# Designing a minibinder for a UPF0262 family protein

The target is a UPF0262 family protein from Rhodobacterales.

Target sequence: MTERLSQITLESSDGRAPSPEIEQEQNVAIFDLIEENHFALKHAPAGPYQLALGLAGSRLTFDLKCEDGSAATQFTVTLGELRQIVKDYTQICASYYEAVRSKPPAEIEVLDEARRAIHLEGARTLITVLDDYAVLDEDTARRLFTLVCALAA

Starting binder: MFLKIAFEFLFEFKINKKFNFEDYLKKYLEKYKEELKKNGEEVSEEEIERFYKALILLYRFNEDI

Here is the predicted structure of the unmutated complex.
């Protein structure tokens, strides 16, 4: 109950409108995260938390507030190996959306299998990168990774 | 036009959890047929089947992201 995110906002650095595909992914991930997630800060007041997630260059910033608006914590991580995984996920998703428009379902499914593997890699890497600051389950990490990809777009 | 209709289905179905998936899917299959006719395109059983299968796969994709 207290170990969750209650609100998520994305802090875009350039203000460009996302593509329809990116916007759809962002909306779905935010909806699913708010519905159910597990996110616990290691060295901060109890949640639930309001997250502002931002990306500037290689720096991913988590700004977390308690429900009353007081600061819970703020920390920044460097993307590191996440940067390549974000690129790979973005590429496979682009291939997937192109395939959905015109390709046989069997070809679409092959791309989706590849996408799921890269997405899981991204989620698990994010859990590791955040380990000094927070504990999160794999489903929460998958959806946060989707949002990192949306910010990087 | 394919993705526009598909995204509309996926988002509306996600936020309206009371709806029966098959009934809602039928509604959007008819919407896709209507858009094909409106654009002067042939409404073939093959294309409708492709849309149906692609939509199922896209639905699974959106559940995972």
């Amino acid at each position: 109950m207290t170990e969750r995110l209650s609100q998520i906002t994305l802090e875009s650095s350039d203000g460009r409108a996302p593509s329809p595909e990116i916007e759809q992914e962002q909306n779905v991930a935010i909806f699913d995260l708010i519905e159910e997630n597990h996110f616990a800060l290691k060295h901060a007041p109890a949640g639930p938390y309001q997250l502002a997630l931002g990306l500037a260059g290689s720096r991913l910033t988590f700004d977390l507030k308690c429900e009353d608006g007081s600061a819970a914590t703020q920390f920044t991580v460097t993307l590191g190996e996440l940067r390549q995984i974000v690129k790979d996920y973005t590429q496979i998703c682009a291939s997937y959306y192109e395939a959905v428009r015109s390709k046989p379902p069997a070809e679409i499914e092959v791309l989706d299998e590849a996408r799921r593997a890269i997405h899981l890699e991204g989620a698990r890497t994010l859990i590791t990168v955040l380990d000094d600051y927070a504990v999160l389950d794999e489903d929460t990490a998958r959806r946060l990774f989707t949002l990192v990809c949306a910010l990087a777009a | 036009m394919f993705l526009k209709i598909a995204f509309e289905f996926l988002f509306e179905f996600k936020i309206n959890k009371k709806f029966n998936f098959e009934d809602y899917l039928k509604k959007y299959l008819e919407k896709y047929k209507e858009e094909l006719k409106k654009n002067g395109e042939e409404v073939s059983e093959e294309e409708i089947e492709r849309f149906y299968k692609a939509l199922i796969l896209l639905y699974r994709f959106n559940e995972d992201i």

All structures here are computed rather than measured, so every effect on binding is a prediction.

## Variant 1

The starting binder, our first working design, has no reliable placement on the target and thus no assignable contacts. What happens with F2I in its helix 1 plus K53R and A54V in helix 3?

Prediction: Binding is weaker in the model, and the swaps are dropped. Placement stays uncertain, so contacts offer no explanation.

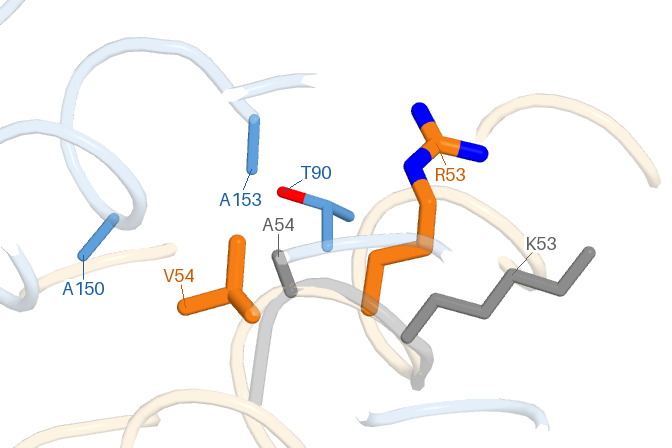
Binder swaps K53R and A54V with target T90, A150 and A153, showing old side chains in gray, new ones in orange and target residues in blue. Each close-up shows one of several predicted models, with close polar atoms joined by dashes; only those that persist from model to model count as bonds in the text.

## Variant 2

F61E replaces an aromatic ring in binder helix 3, its contacts unknown, with a negative charge. How does it compare?

Prediction: It scores below the working design and is discarded. Losing hydrophobic surface may matter, but there is no dependable pose to check.

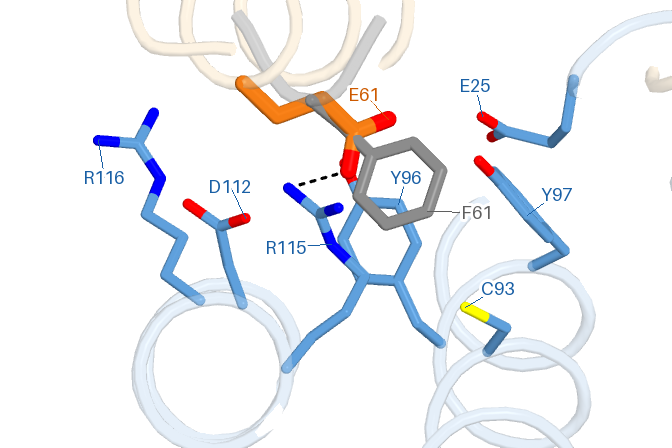
Binder swap F61E with target E25, C93, Y96, Y97 and R115.

## Variant 3

The still unplaced binder receives K14E in helix 1, K17I in a loop and L57P in helix 3. What follows?

Prediction: Predicted affinity is lower, and none is kept. Proline can disrupt a helix, but the pose remains unresolved and no single swap can be blamed.

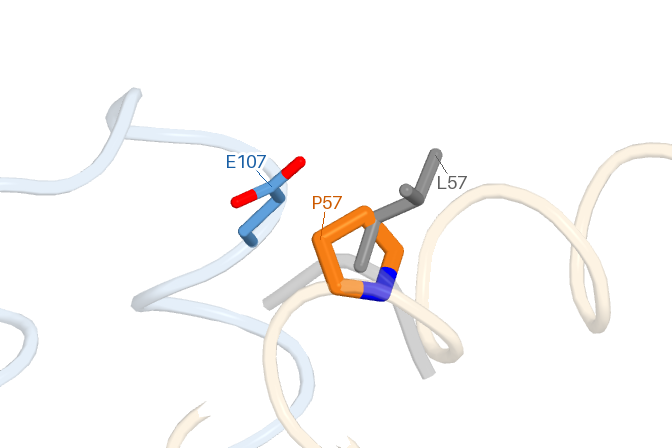
Binder swap L57P with target E107.

## Variant 4

F61Y and N62S in helix 3 and I65P at the tail alter binder residues with no established partners. What is their joint effect?

Prediction: The modelled interaction gets weaker, so the starting binder stays. Without a trustworthy pose, the cause is unclear.

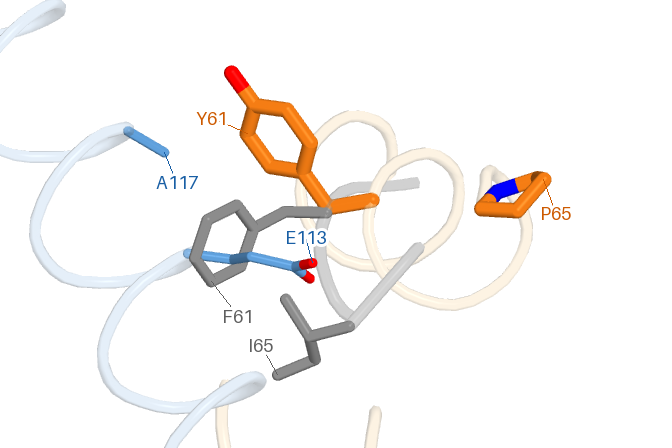
Binder swaps F61Y and I65P with target E113 and A117.

## Variant 5

Y59K trades a ring in binder helix 3, again without assigned contacts, for a flexible, positive side chain. Does predicted binding change?

Prediction: Predicted binding is weaker, and the swap is set aside. No credible placement emerges to explain why.

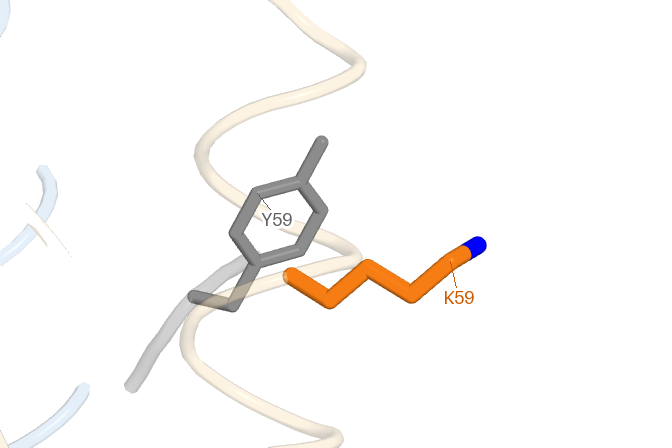
Binder swap Y59K.

## Variant 6

L3W puts a large ring in binder helix 1, replacing a leucine whose contacts are undetermined. How does it fare?

Prediction: This variant scores below the working design, so the leucine stays. Both the pose and the reason remain uncertain.

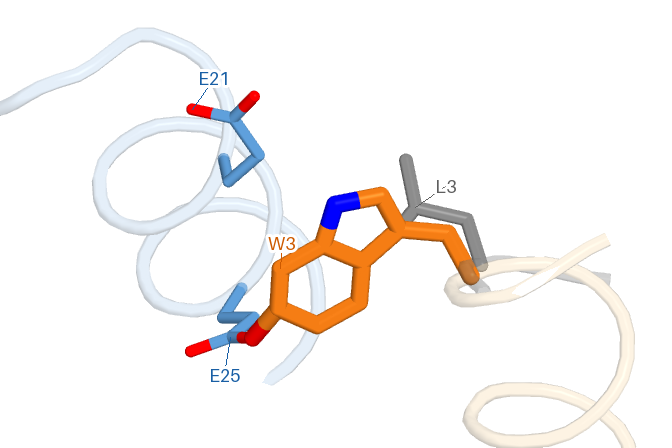
Binder swap L3W with target E21 and E25.

## Variant 7

L57Y gives binder helix 3 a hydroxyl-bearing ring in place of another leucine without defined partners. What is the result?

Prediction: Predicted binding is far stronger, and this becomes the working design. The binder now has a defined pose, with Y57 resting against target V100, P105 and I108 and making a backbone hydrogen bond to target Y96. The broad ring probably covers this nonpolar patch better than leucine.

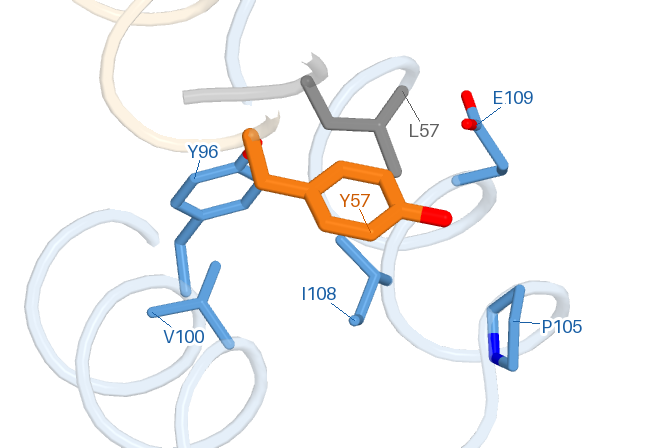
Binder swap L57Y with target Y96, V100, P105, I108 and E109.

## Variant 8

N62 in binder helix 3 only grazes target Q24, V28 and D32. What does N62F do?

Prediction: Predicted affinity is much lower, and the swap is rejected. The binder loses its reliable placement, perhaps because a bulky ring fits poorly on this partly polar surface.

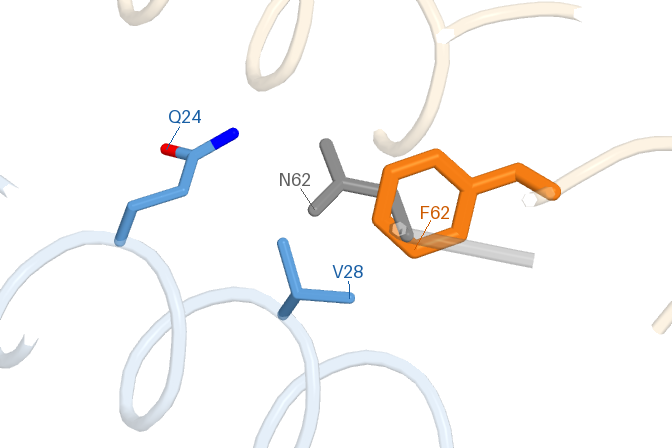
Binder swap N62F with target Q24 and V28.

## Variant 9

D64 in binder helix 3 forms salt bridges with target R115 and R116, leans on R116, and makes backbone hydrogen bonds to target H119 and R142. How does D64S compare?

Prediction: It scores above the working design and is carried forward. Binder S64 hydrogen bonds to target R115 and keeps the backbone bond to R142. Next door, binder I65 gains packing on target H119 and a backbone hydrogen bond to T146, while losing one to R143. The smaller serine may let the tail settle well enough to outweigh the lost salt bridges.

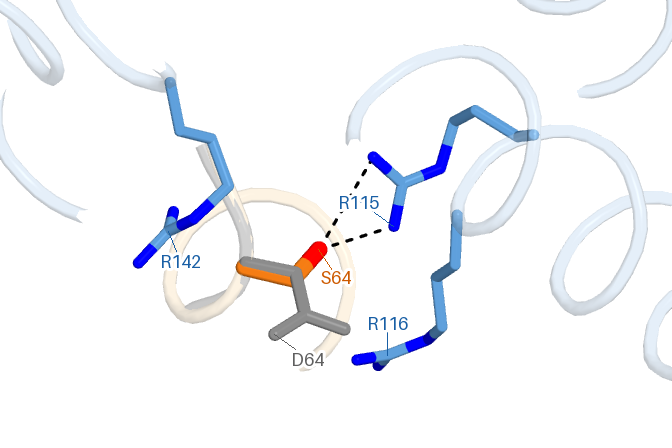
Binder swap D64S with target R115, R116 and R142.

## Variant 10

K27 in binder helix 2 has no lasting contact with the target. What comes of reversing its charge with K27E?

Prediction: The modelled interaction gets far weaker, so lysine stays. The pose becomes uncertain, which direct contacts do not explain. The swap might upset the binder's own charge balance.

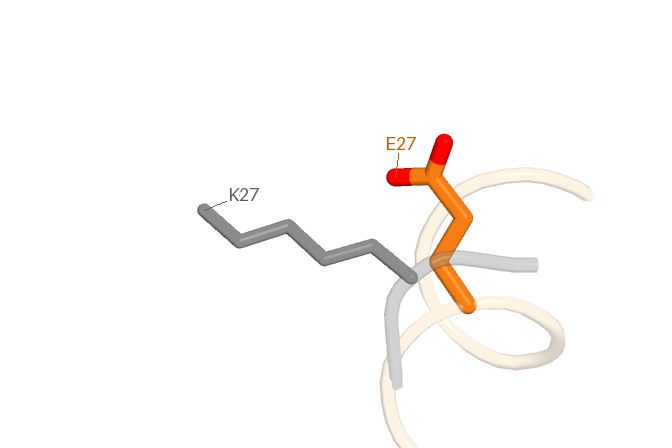
Binder swap K27E.

## Variant 11

With S64 in place, N62 in binder helix 3 sits against target V28. How does N62F fare in this setting?

Prediction: It scores far below the working design and is dropped. Placement is again unreliable, suggesting that the ring is a poor fit with either version of the tail.

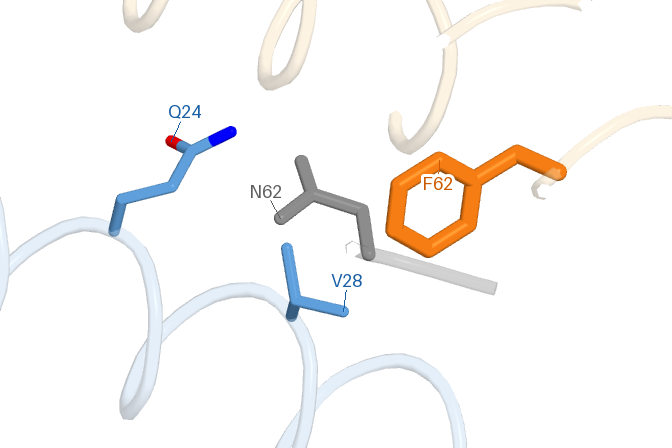
Binder swap N62F with target Q24 and V28.

## Variant 12

F7 in binder helix 1 nestles against target P20, E21, Q24 and Y97, with a backbone hydrogen bond to Q24. Binder I5 (helix 1) and K37 (helix 2) make no consistent target contact. What do I5V, F7L and K37R do together?

Prediction: Predicted binding is much weaker, and all three are discarded. No clear pose survives. F7L is the natural suspect, as the only interface swap, but this variant does not isolate it.

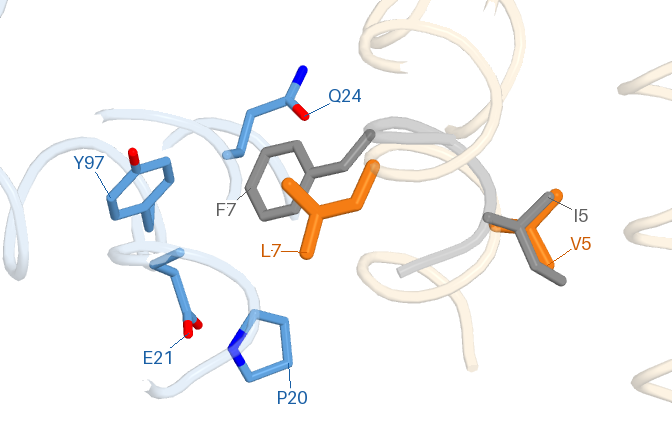
Binder swaps F7L and I5V with target P20, E21, Q24 and Y97.

## Variant 13

L3 in binder helix 1 touches target E21, while I56 and Y59 in binder helix 3 have no regular target partners. What follows from L3M, I56Y and Y59K?

Prediction: Predicted affinity is higher, and all three join the working design. Binder M3 lies against target Y97 and R101, whereas binder Y56 and K59 make no lasting target contact. Elsewhere, binder Y57 gains a hydrogen bond to target E109, and binder K14 loses its packing on target V28.

Flexible methionine may reach a more suitable surface, but credit cannot be assigned to one swap. Y59K alone lowered predicted affinity in the starting binder, so it may simply be tolerated here.

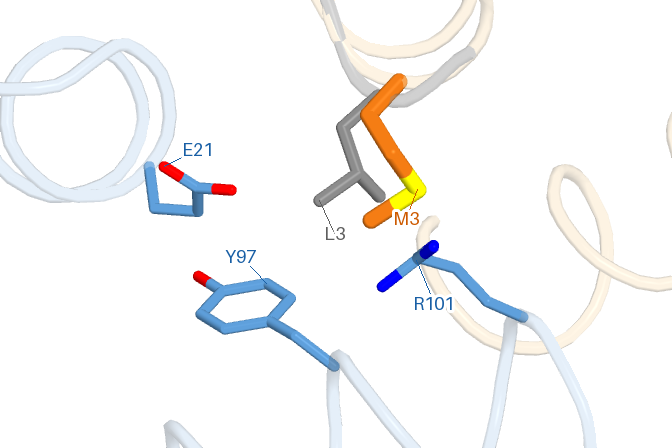
Binder swap L3M with target E21, Y97 and R101.

## Variant 14

In binder helix 1, F7 contacts target P20, E21, Q24 and Y97, and F11 contacts target N27 and V28. A54 in binder helix 3 just brushes target V100. How do F7L, F11W and A54V perform?

Prediction: The modelled interaction gets much weaker, and the working design stands. The pose is no longer dependable. Shrinking one aromatic side chain while enlarging its neighbor may spoil the fit of helix 1, though A54V could also contribute.

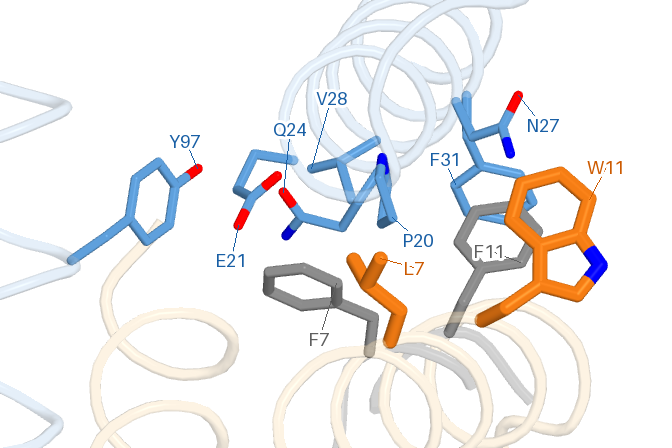
Binder swaps F7L and F11W with target P20, Q24, N27, V28 and Y97.

## Variant 15

Binder F7 and F11 have those same contacts, and N62 in helix 3 hydrogen bonds to target Q24 and touches target V28. What if F7L and F11W are combined with N62F?

Prediction: The combination scores far below the working design and is not kept. Placement becomes uncertain, as it did with N62F alone, but the three effects cannot be separated.

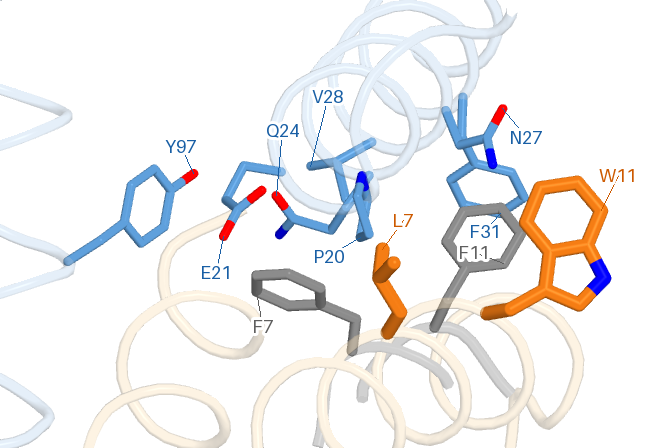
Binder swaps F7L and F11W with target E21, Q24, V28, F31 and Y97.

## Variant 16

F7 in binder helix 1 spans target P20, E21, Q24 and Y97. What does F7L do by itself?

Prediction: Predicted affinity is far lower, so phenylalanine stays. The pose shifts, and binder L7 finds no stable partner. Binder M3, N62 and I65 lose their packing on target R101, V28 and T146, respectively. The ring probably anchors the binder across two target helices in a way that leucine cannot.

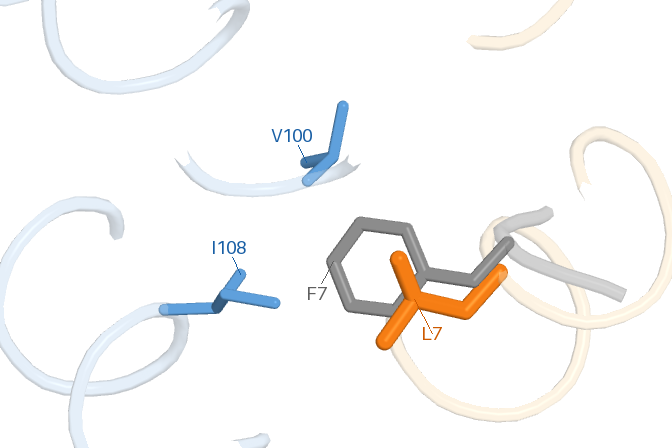
Binder swap F7L with target V100 and I108.

## What this target wants from a binder

The best design carries L3M, I56Y, L57Y, Y59K and D64S. It scores far above the start and has a confidently predicted interface.

Final binder: MFMKIAFEFLFEFKINKKFNFEDYLKKYLEKYKEELKKNGEEVSEEEIERFYKALYYLKRFNESI

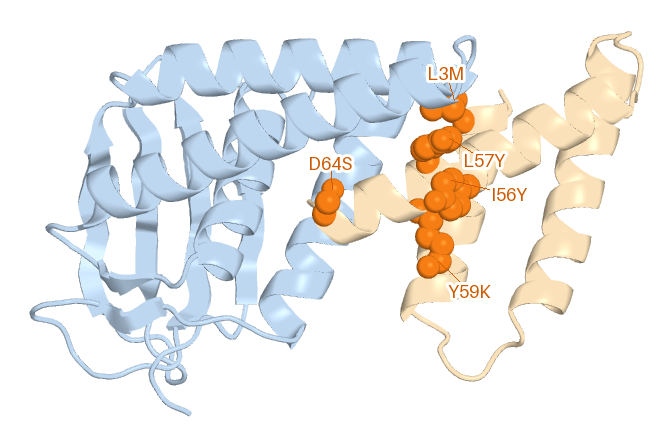
The final complex, with the target pale blue, the binder pale orange and side chains that differ from the start as orange spheres.

The predictions favor aromatic anchors on binder helices 1 and 3: phenylalanine at 7 against target P20, E21, Q24 and Y97, and tyrosine at 57, which lies on target P105 and I108 and hydrogen bonds to E109. Near the tail they favor compact polar residues, with asparagine at 62 bonding to target Q24 and serine at 64 to target R115. Methionine at 3 fits against target Y97 and R101, though it was never tested alone.

Other preferences rest mainly on the final model. Binder F61 packs among target E25, C93, Y96, Y97 and R115, and binder F2, F11, I15, L58 and I65 add nonpolar surface. Positive side chains meet the target's acidic ones: binder K14 with D32, K17 with E35, and R60 with E109 and D112.

On the binder, the predictions argue most clearly against leucine at 7, phenylalanine at 62 and glutamate at 27, even though that last position has no steady role in the interface.